User: The target is plasmid stabilization protein from Geobacteraceae.

Target sequence: MNIRFLEPAQNELDDAFDWYEMEQSGLGHRFLAEIQSALKRITVFPDSCSVIAPGLRRCMTRKFPYILVYGVERDTVIVVAVAHMHRRPRYWQGR

Starting nanobody, numbered sequentially: QVQLQESGGGLVQAGGSLRLSCAASGTTISNKSMGWYRQAPGKQREWVAGISSSGGTYYADFVKGRFTISRDNAKNTVFLQMNSLKPEDTAVYYCNRRQLLLLNYDAPWGKGTQVTVSS

Predicted structure:
């Protein structure tokens, strides 16, 4: 399966990386590895994560307090948000 | 259609300076993470500098202290000020969306701008 990020989700990923890398050199790269691991699980088992709305699912990262919100269109995983767990629920609606 | 157009390259002596520009059309860059990359002949494209959607800046170790990335949102343009240039900075320079995950190679690339630093 292919993976595509909506622009707001891409920005959220980039901002999270910068934040972790500013906290400690190398920590941003560990965050990216967790995101890549979660994306791999989604591409292998796209229906395994919790449904949160029609056509949308969430997958939690294991070692970071982040959630991937995604949908599937044909053969493509579309990442709608890369959300910190303490953000307001459903702040990404309307994307 | 999204297009990125790099400019400002040229031939310069070691120790000199150049300012590169990256004009975007078909999209706005003010709310996006952008980066500068370079590719020397026979080598892989490598990251040089980035600017986050919030305006934070960061640099590869080999250019730290010499290069400055900036953005002018009114002109929809990203800049790279290059000072204290060295022959090893010789490359074609590209701007693009920051690409932390290489999950898909469909990201738009411009034609680049040639920087040549003579000794």
């Amino acid at each position: 399966m292919n993976i595509r990020f909506l622009e707001p989700a891409q920005n959220e990923l980039d901002d999270a990386f910068d934040w972790y890398e500013m906290e400690q050199s190398g920590l941003g790269h560990r965050f990216l590895a967790e995101i890549q691991s979660a994306l791999k699980r989604i591409t292998v088992f796209p229906d395994s994560c919790s449904v949160i709305a029609p056509g949308l699912r969430r997958c939690m990262t294991r070692k970071f307090p982040y959630i991937l919100v995604y949908g599937v269109e044909r053969d493509t995983v579309i990442v709608v948000a890369v959300a910190h767990m303490h953000r307001r629920p459903r702040y990404w609606q309307g994307r | 259609q999204v297009q990125l157009q790099e400019s400002g390259g040229g031939l310069v002596q070691a120790g000199g300076s150049l300012r590169l520009s990256c004009a975007a059309s078909g999209t706005t860059i003010s709310n996006k993470s952008m980066g500068w990359y370079r590719q020397a002949p026979g080598k892989q494209r490598e990251w040089v500098a980035g600017i986050s959607s919030s305006g934070g800046t960061y640099y590869a170790d080999f250019v730290k202290g010499r290069f400055t990335i900036s953005r002018d949102n009114a002109k929809n343009t990203v800049f790279l000020q290059m000072n204290s240039l060295k022959p090893e900075d010789t490359a074609v320079y590209y701007c693009n969306r920051r690409q932390l995950l290489l999950l898909n190679y469909d990201a738009p690339w411009g034609k680049g701008t040639q920087v040549t630093v003579s000794s």

All structures and binding outcomes here are computed predictions, not measurements.

Which way does binding move with the nanobody substitutions N31Q, L100E and L101P?

Reply: Downward: predicted binding deteriorates. Neither the start nor this candidate is placed reliably on the target, so contacts cannot explain why. The start remains the running best.

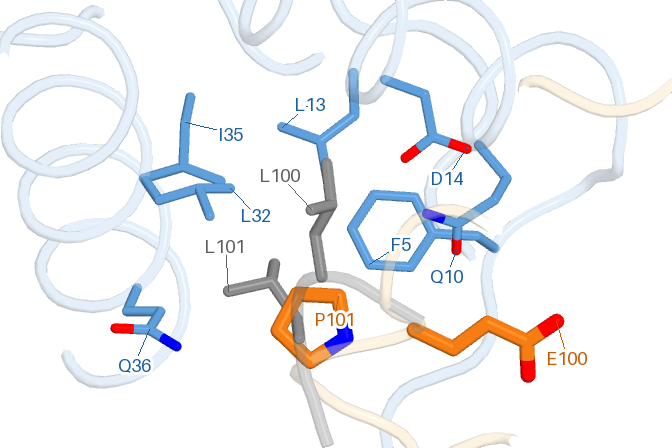
L101P and L100E near target Phe5, Leu13, Asp14 and Leu32, with old side chains gray, new ones orange and target residues blue. Here and below, any dashes link polar atoms that lie close in one sampled model; only those that persist from model to model count as bonds in the text.

User: Is the Y58F, R98N, L103I candidate a stronger binder, a weaker one, or no different?

Reply: A weaker binder, as modelled. It loses a CDR2 hydroxyl and a CDR3 positive charge, but its position is again too uncertain to assign a cause.

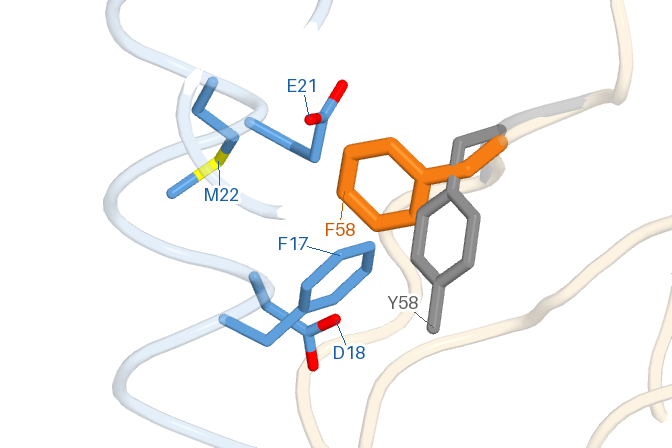
Y58F near target Phe17, Asp18 and Glu21, with the old binder overlaid on the new pose.

User: Do S52G and S53R leave binding increased, decreased or unchanged?

Reply: Greatly increased, in the prediction, making this the running best. A credible pose emerges where there was none. In CDR2, Arg53 forms a salt bridge with target Asp15, hydrogen-bonds to target Asn11 and rests against both, while Gly52 grazes target Asp18. A long, positive side chain suits this acidic helix, though the glycine may also contribute.

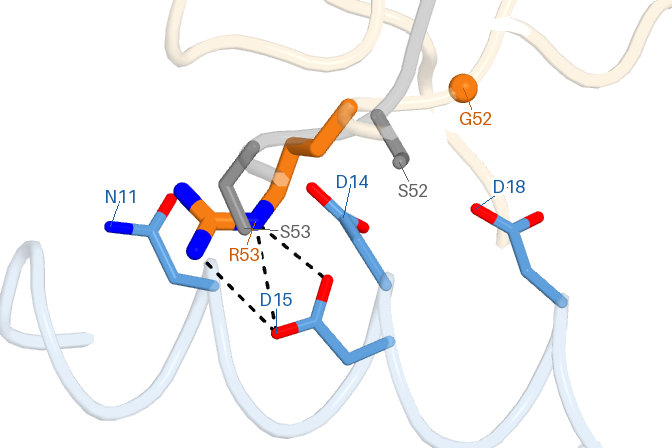
S53R and S52G near target Asn11, Asp14, Asp15 and Asp18.

User: I need a binder at least as good as the running best. Does R53I with Y105N clear that bar?

Reply: No, it is predicted to fall far short, and the pose becomes unreliable. Isoleucine cannot reproduce the arginine's polar bonds to target Asn11 and Asp15. Binder Tyr105 only brushes target Gln10, so losing the arginine is the likelier cause.

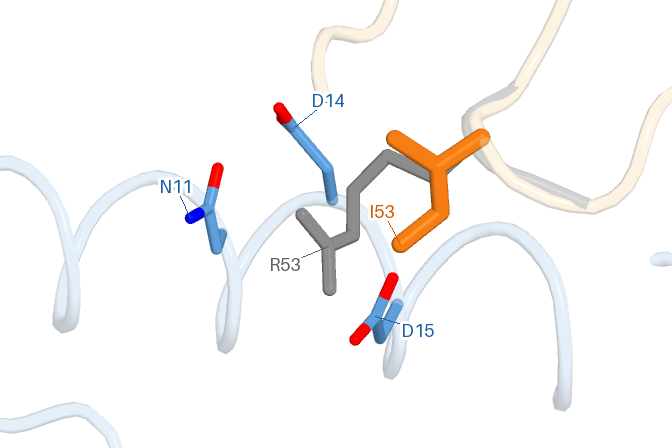
R53I near target Asn11, Asp14 and Asp15, with the variant overlaid on the earlier pose.

User: What is your best estimate for K32H with Y58S?

Reply: It weakens binding, by this estimate. In CDR1, His32 trades lysine's salt bridge with target Glu7 for a hydrogen bond. Ser58 still meets target Phe17 but lacks the tyrosine's reach to Asp18 and Glu21. Either could matter.

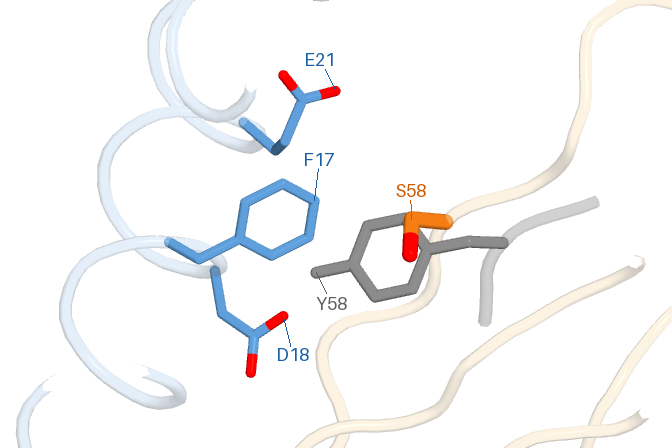
Y58S near target Phe17, Asp18 and Glu21.

User: In which direction do R53S and L102P take binding?

Reply: Sharply downward, as computed. Ser53 touches target Asn11 and hydrogen-bonds to Asp15, but offers no charge for a salt bridge. Pro102, lacking an amide hydrogen, gives up leucine's backbone hydrogen bond to target Gln36. Their shares of the loss cannot be separated here.

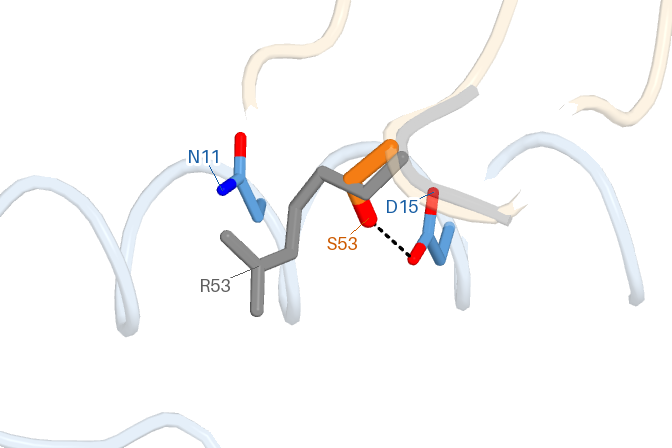
R53S near target Asn11 and Asp15, with the old binder overlaid on the new pose.

User: How would you sort Y58W, R98E and L101N: stronger, weaker or no change?

Reply: Predicted to be much weaker, with no dependable pose. Binder Arg98 pairs with target Asp18, which glutamate would probably repel. Binder Leu101 nestles among target Phe5, Leu13, Leu32 and Ile35, a greasy patch ill suited to asparagine. Tryptophan may also crowd Tyr58's place beside target Phe17.

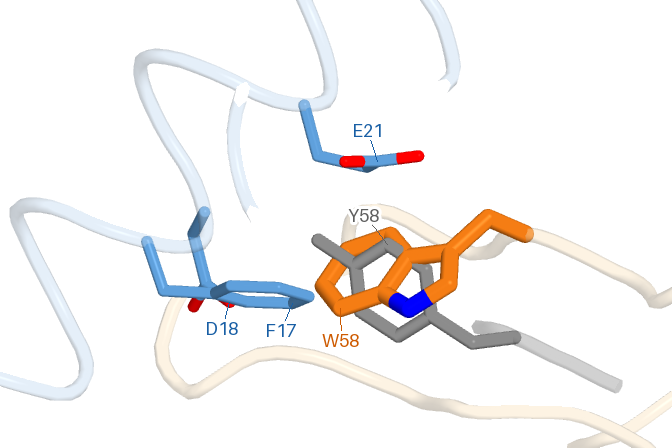
Y58W near target Phe17, Asp18 and Glu21.

User: How do you classify the effect of S33A, G56Y and L103V?

Reply: Predicted binding is increased, and all are carried forward. Tyr56 reaches target Met22, where glycine made no lasting contact. Ala33 lies against target Asp14 as serine did, and Val103 keeps target Ile3 but leaves Phe5. Binder Arg98 also gains a salt bridge with Asp14. The tyrosine's added surface plausibly helps, but is not isolated.

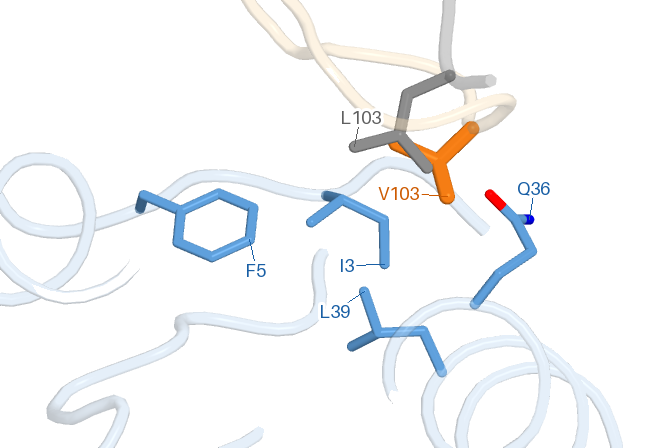
L103V near target Ile3, Phe5, Gln36 and Leu39.

User: Does R53S with Y56G at least match the running best?

Reply: No, it falls far short in the prediction. Ser53 retains just a hydrogen bond to target Asp15, and Gly56 abandons target Met22. Serine at 53 now accompanies a large drop with different partners, suggesting that a hydrogen bond cannot replace arginine's charge and reach.

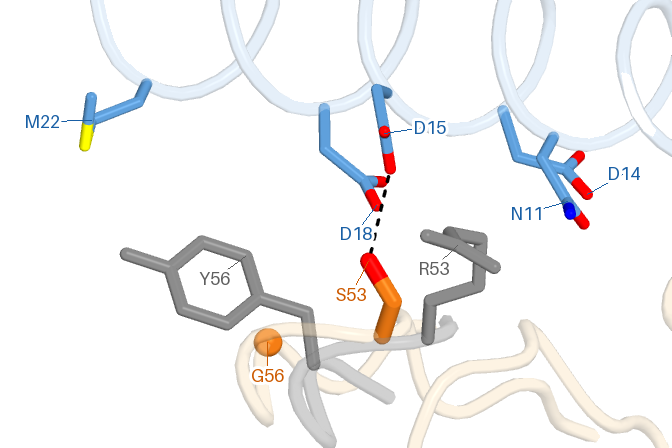
R53S and Y56G near target Asn11, Asp15 and Met22.

User: Would Y58H with N104D strengthen, weaken or preserve binding?

Reply: Strengthen it, by this estimate, giving a new running best. His58 keeps a ring against target Phe17 and releases Asp18 and Glu21, which binder Tyr56 now covers. Asp104 preserves asparagine's backbone hydrogen bond with target Ile3, and binder Val103 reaches target Phe5. The smaller ring may make room for Tyr56, although the aspartate could share the credit.

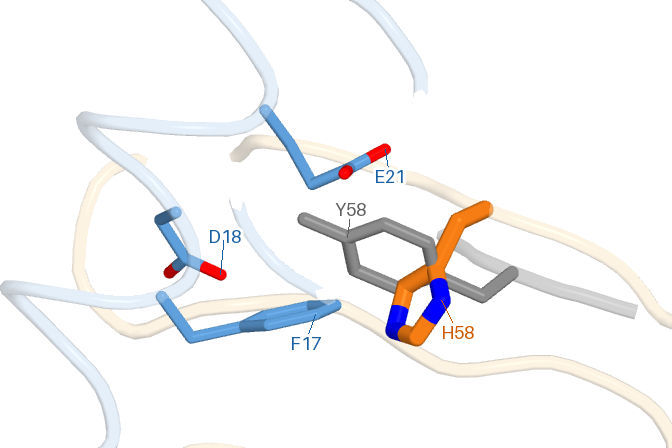
Y58H near target Phe17, Asp18 and Glu21.

User: Which way does binding go with S54A, L102P and A107D?

Reply: Upward: predicted binding improves, and the running best takes all three. Pro102 rests against target Gln36 instead of hydrogen-bonding through its backbone. Ala54 loses serine's faint touch on target Asp18 and Met22, and position 107 still makes no stable contact. Binder Lys32 even loses its salt bridge to target Glu7, so contacts do not explain the gain. Proline's tolerance here does point toward R53S as the cause of their earlier joint drop.

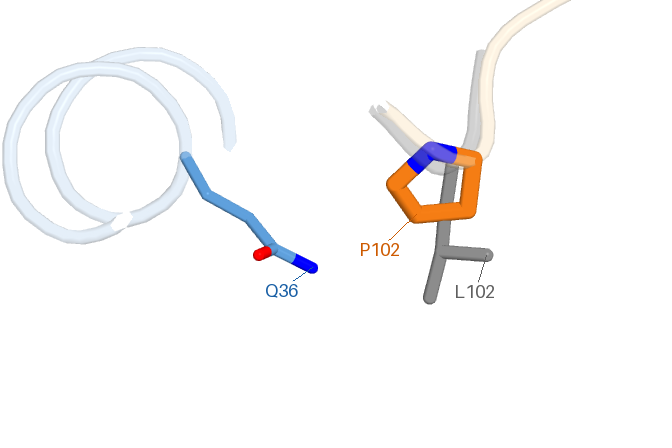
L102P beside target Gln36.

User: Which bin fits A33L, Y105T and D106E: stronger, weaker or no change?

Reply: Much weaker, as modelled. Leu33 touches target Asp14 as alanine did, but binder Arg98 loses its salt bridges to Asp14 and Asp18, perhaps through crowding. Glu106 keeps aspartate's charge yet drops its bridge to target Arg4, suggesting that length matters. Thr105 loses a marginal contact with target Gln10.

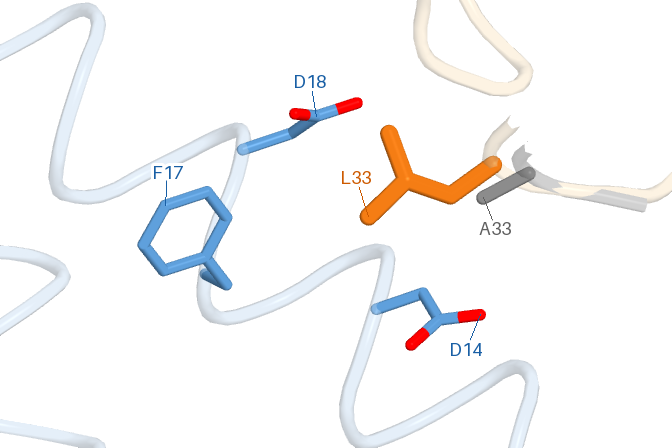
A33L near target Asp14, Phe17 and Asp18.

User: Is binding increased, decreased or unchanged by Y56R with L101F?

Reply: Greatly decreased, as computed. Arg56 holds target Met22 but loses the tyrosine's contact with Asp18 and Glu21, despite its complementary charge. Phe101 adds target Ile35 and Gln36 to leucine's Phe5, Leu13 and Leu32, while binder Pro102 leaves Gln36. The ring may be too bulky there, and touching more residues need not mean fitting better.

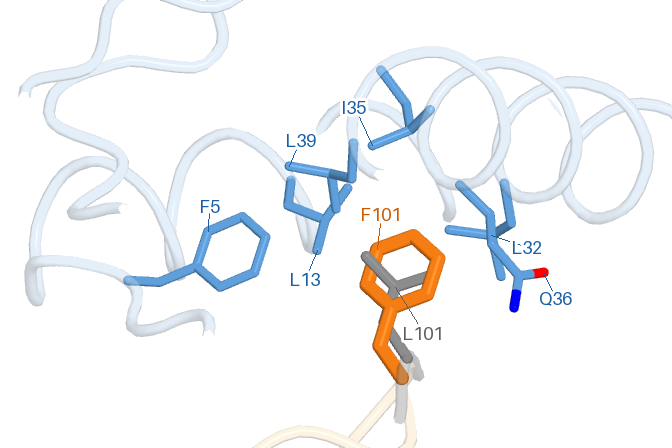
L101F near target Phe5, Leu13, Leu32, Ile35 and Gln36.

User: Does G52H with D106Q clear the bar set by the running best?

Reply: No, it is expected to fall short. Where glycine barely met target Asp18, His52 presses on Asp14, Asp15 and Asp18 and hydrogen-bonds to Asp15. It seems to displace binder Arg53, which stops lying against target Asn11 and Asp15. Neutral Gln106 touches target Arg4 without a salt bridge.

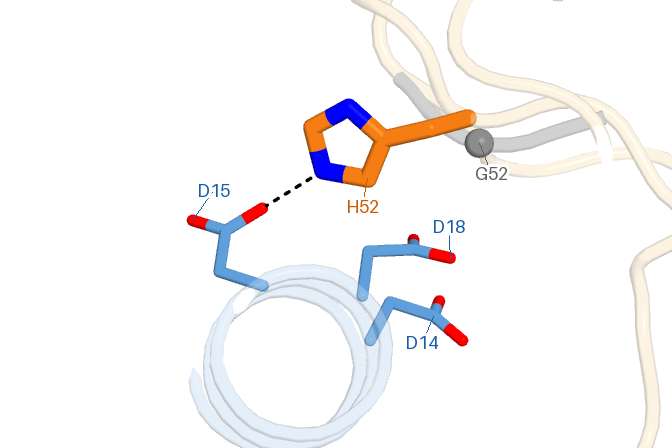
G52H near target Asp14, Asp15 and Asp18.

User: What do you estimate for L100H with D106G?

Reply: It weakens binding greatly, by this estimate. His100 keeps leucine's contacts with target Phe17 and Leu32 but loses Asp14, and binder Arg98 no longer bridges to Asp14 or Asp18. Gly106 lets go of target Arg4. A polar ring probably suits this largely hydrophobic spot less well than leucine.

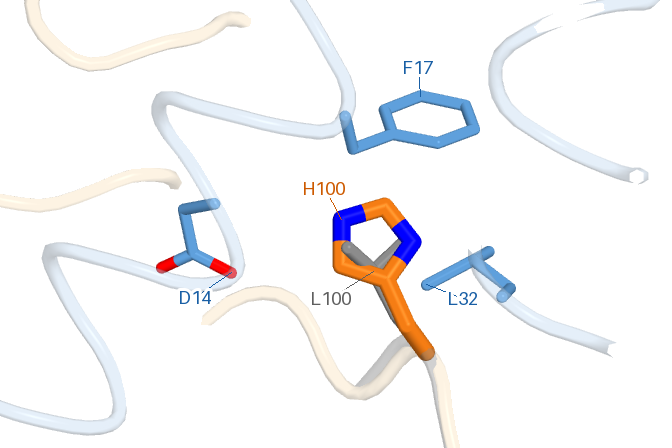
L100H near target Asp14, Phe17 and Leu32.

User: Where does binding head with H58N, D104I and Y105F?

Reply: Downward, in the prediction. Asn58 only skims target Phe17, which histidine sits against. Ile104 keeps the backbone bond to target Ile3 and adds contact with Asn2 and Arg4, while Phe105 settles more closely on target Gln10. Losing the ring at 58, or the negative charge near Arg4, may outweigh those additions.

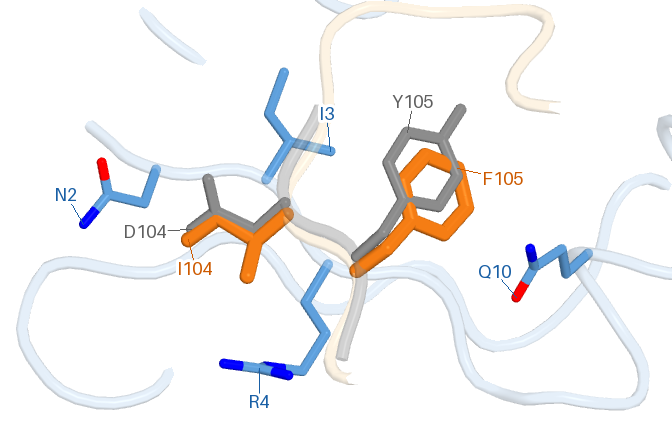
D104I and Y105F near target Asn2, Ile3, Arg4 and Gln10.

User: Do K32Y and P102S make a stronger binder, a weaker one, or neither?

Reply: A weaker one, as modelled. Tyr32 leans on and hydrogen-bonds to target Glu7, which lysine now hardly touches, but binder Arg97 loses its salt bridge to that glutamate, possibly through competition. Ser102 also loosens proline's contact with target Gln36.

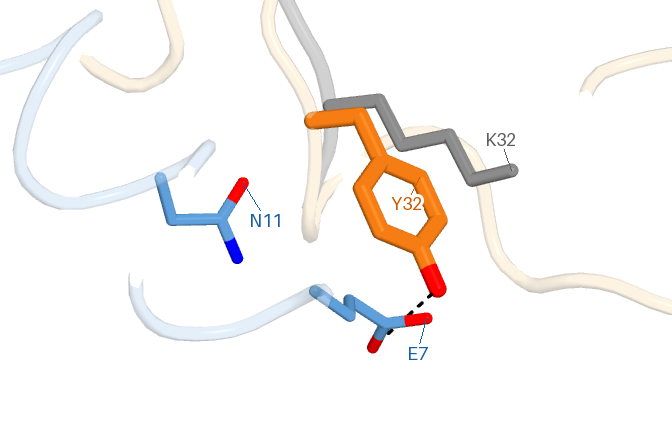
K32Y near target Glu7 and Asn11.

User: How would you classify R53F with D106G?

Reply: Predicted binding is decreased. Phe53 lies against target Asp15 but loses arginine's salt bridge and its contact with Asn11. Gly106 again gives up target Arg4. The drop is milder than with L100H and D106G, hinting that His100 contributed to that larger loss.

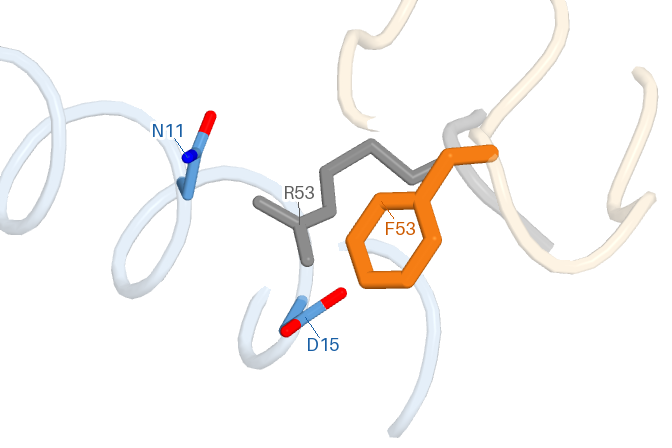
R53F near target Asn11 and Asp15.

User: Is the N31Y, G52M, Y56L candidate at least as good as the running best?

Reply: No, it falls short as computed. Tyr31, like asparagine, scarcely touches target Asn11. Met52 pushes closer to target Asp18 than glycine does, while Leu56 keeps Met22 but loses Asp18 and Glu21. Binder Arg98 also loses its bridge to target Asp14. Crowding at 52 and reduced coverage at 56 are both plausible causes.

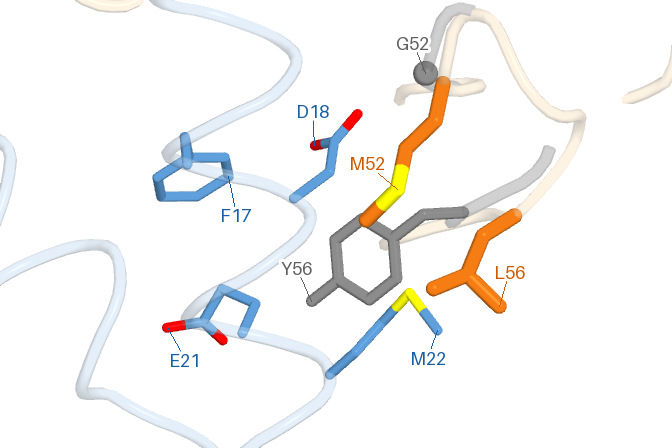
Y56L and G52M near target Phe17, Asp18, Glu21 and Met22.

User: Which design is best overall, and what does this target want?

Reply: The best carries S33A, S52G, S53R, S54A, G56Y, Y58H, L102P, L103V, N104D and A107D. It has a confidently modelled interface and is predicted to bind far better than the start.

Its sequence: QVQLQESGGGLVQAGGSLRLSCAASGTTISNKAMGWYRQAPGKQREWVAGIGRAGYTHYADFVKGRFTISRDNAKNTVFLQMNSLKPEDTAVYYCNRRQLLPVDYDDPWGKGTQVTVSS

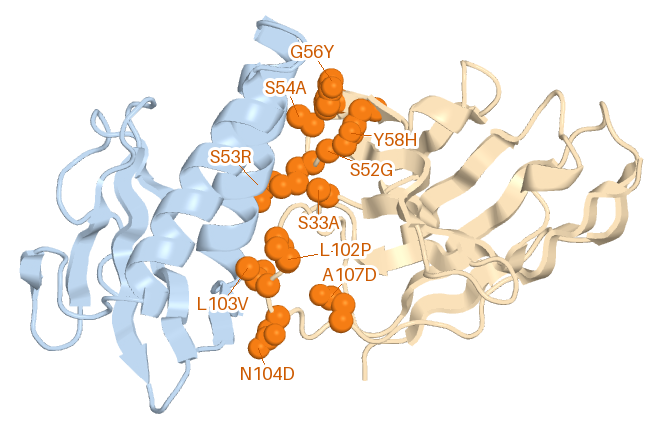
The final complex, with the target pale blue, the binder pale orange and side chains that differ from the start as orange spheres.

The predictions favor arginines facing the target's acidic helix: binder Arg53 at Asp15, Arg97 at Glu7, and Arg98 at Asp14 and Asp18. Further along, they favor binder Tyr56 across target Asp18, Glu21 and Met22, and a compact ring, His58, on target Phe17.

In CDR3, they favor Leu100 and Leu101 on the hydrophobic surface formed by target Phe5, Leu13, Phe17 and Leu32, with Pro102 against target Gln36. Along the target's strand, binder Val103 covers Ile3 and Phe5, the backbone of Asp104 bonds to Ile3, and Asp106 pairs with Arg4.

They disfavor bulk at binder positions 33 and 52, losing the charges at 53, 98 or 106, lengthening Asp106, and polar or aromatic replacements for Leu100 and Leu101. Because every candidate combines substitutions, each of these preferences remains an inference.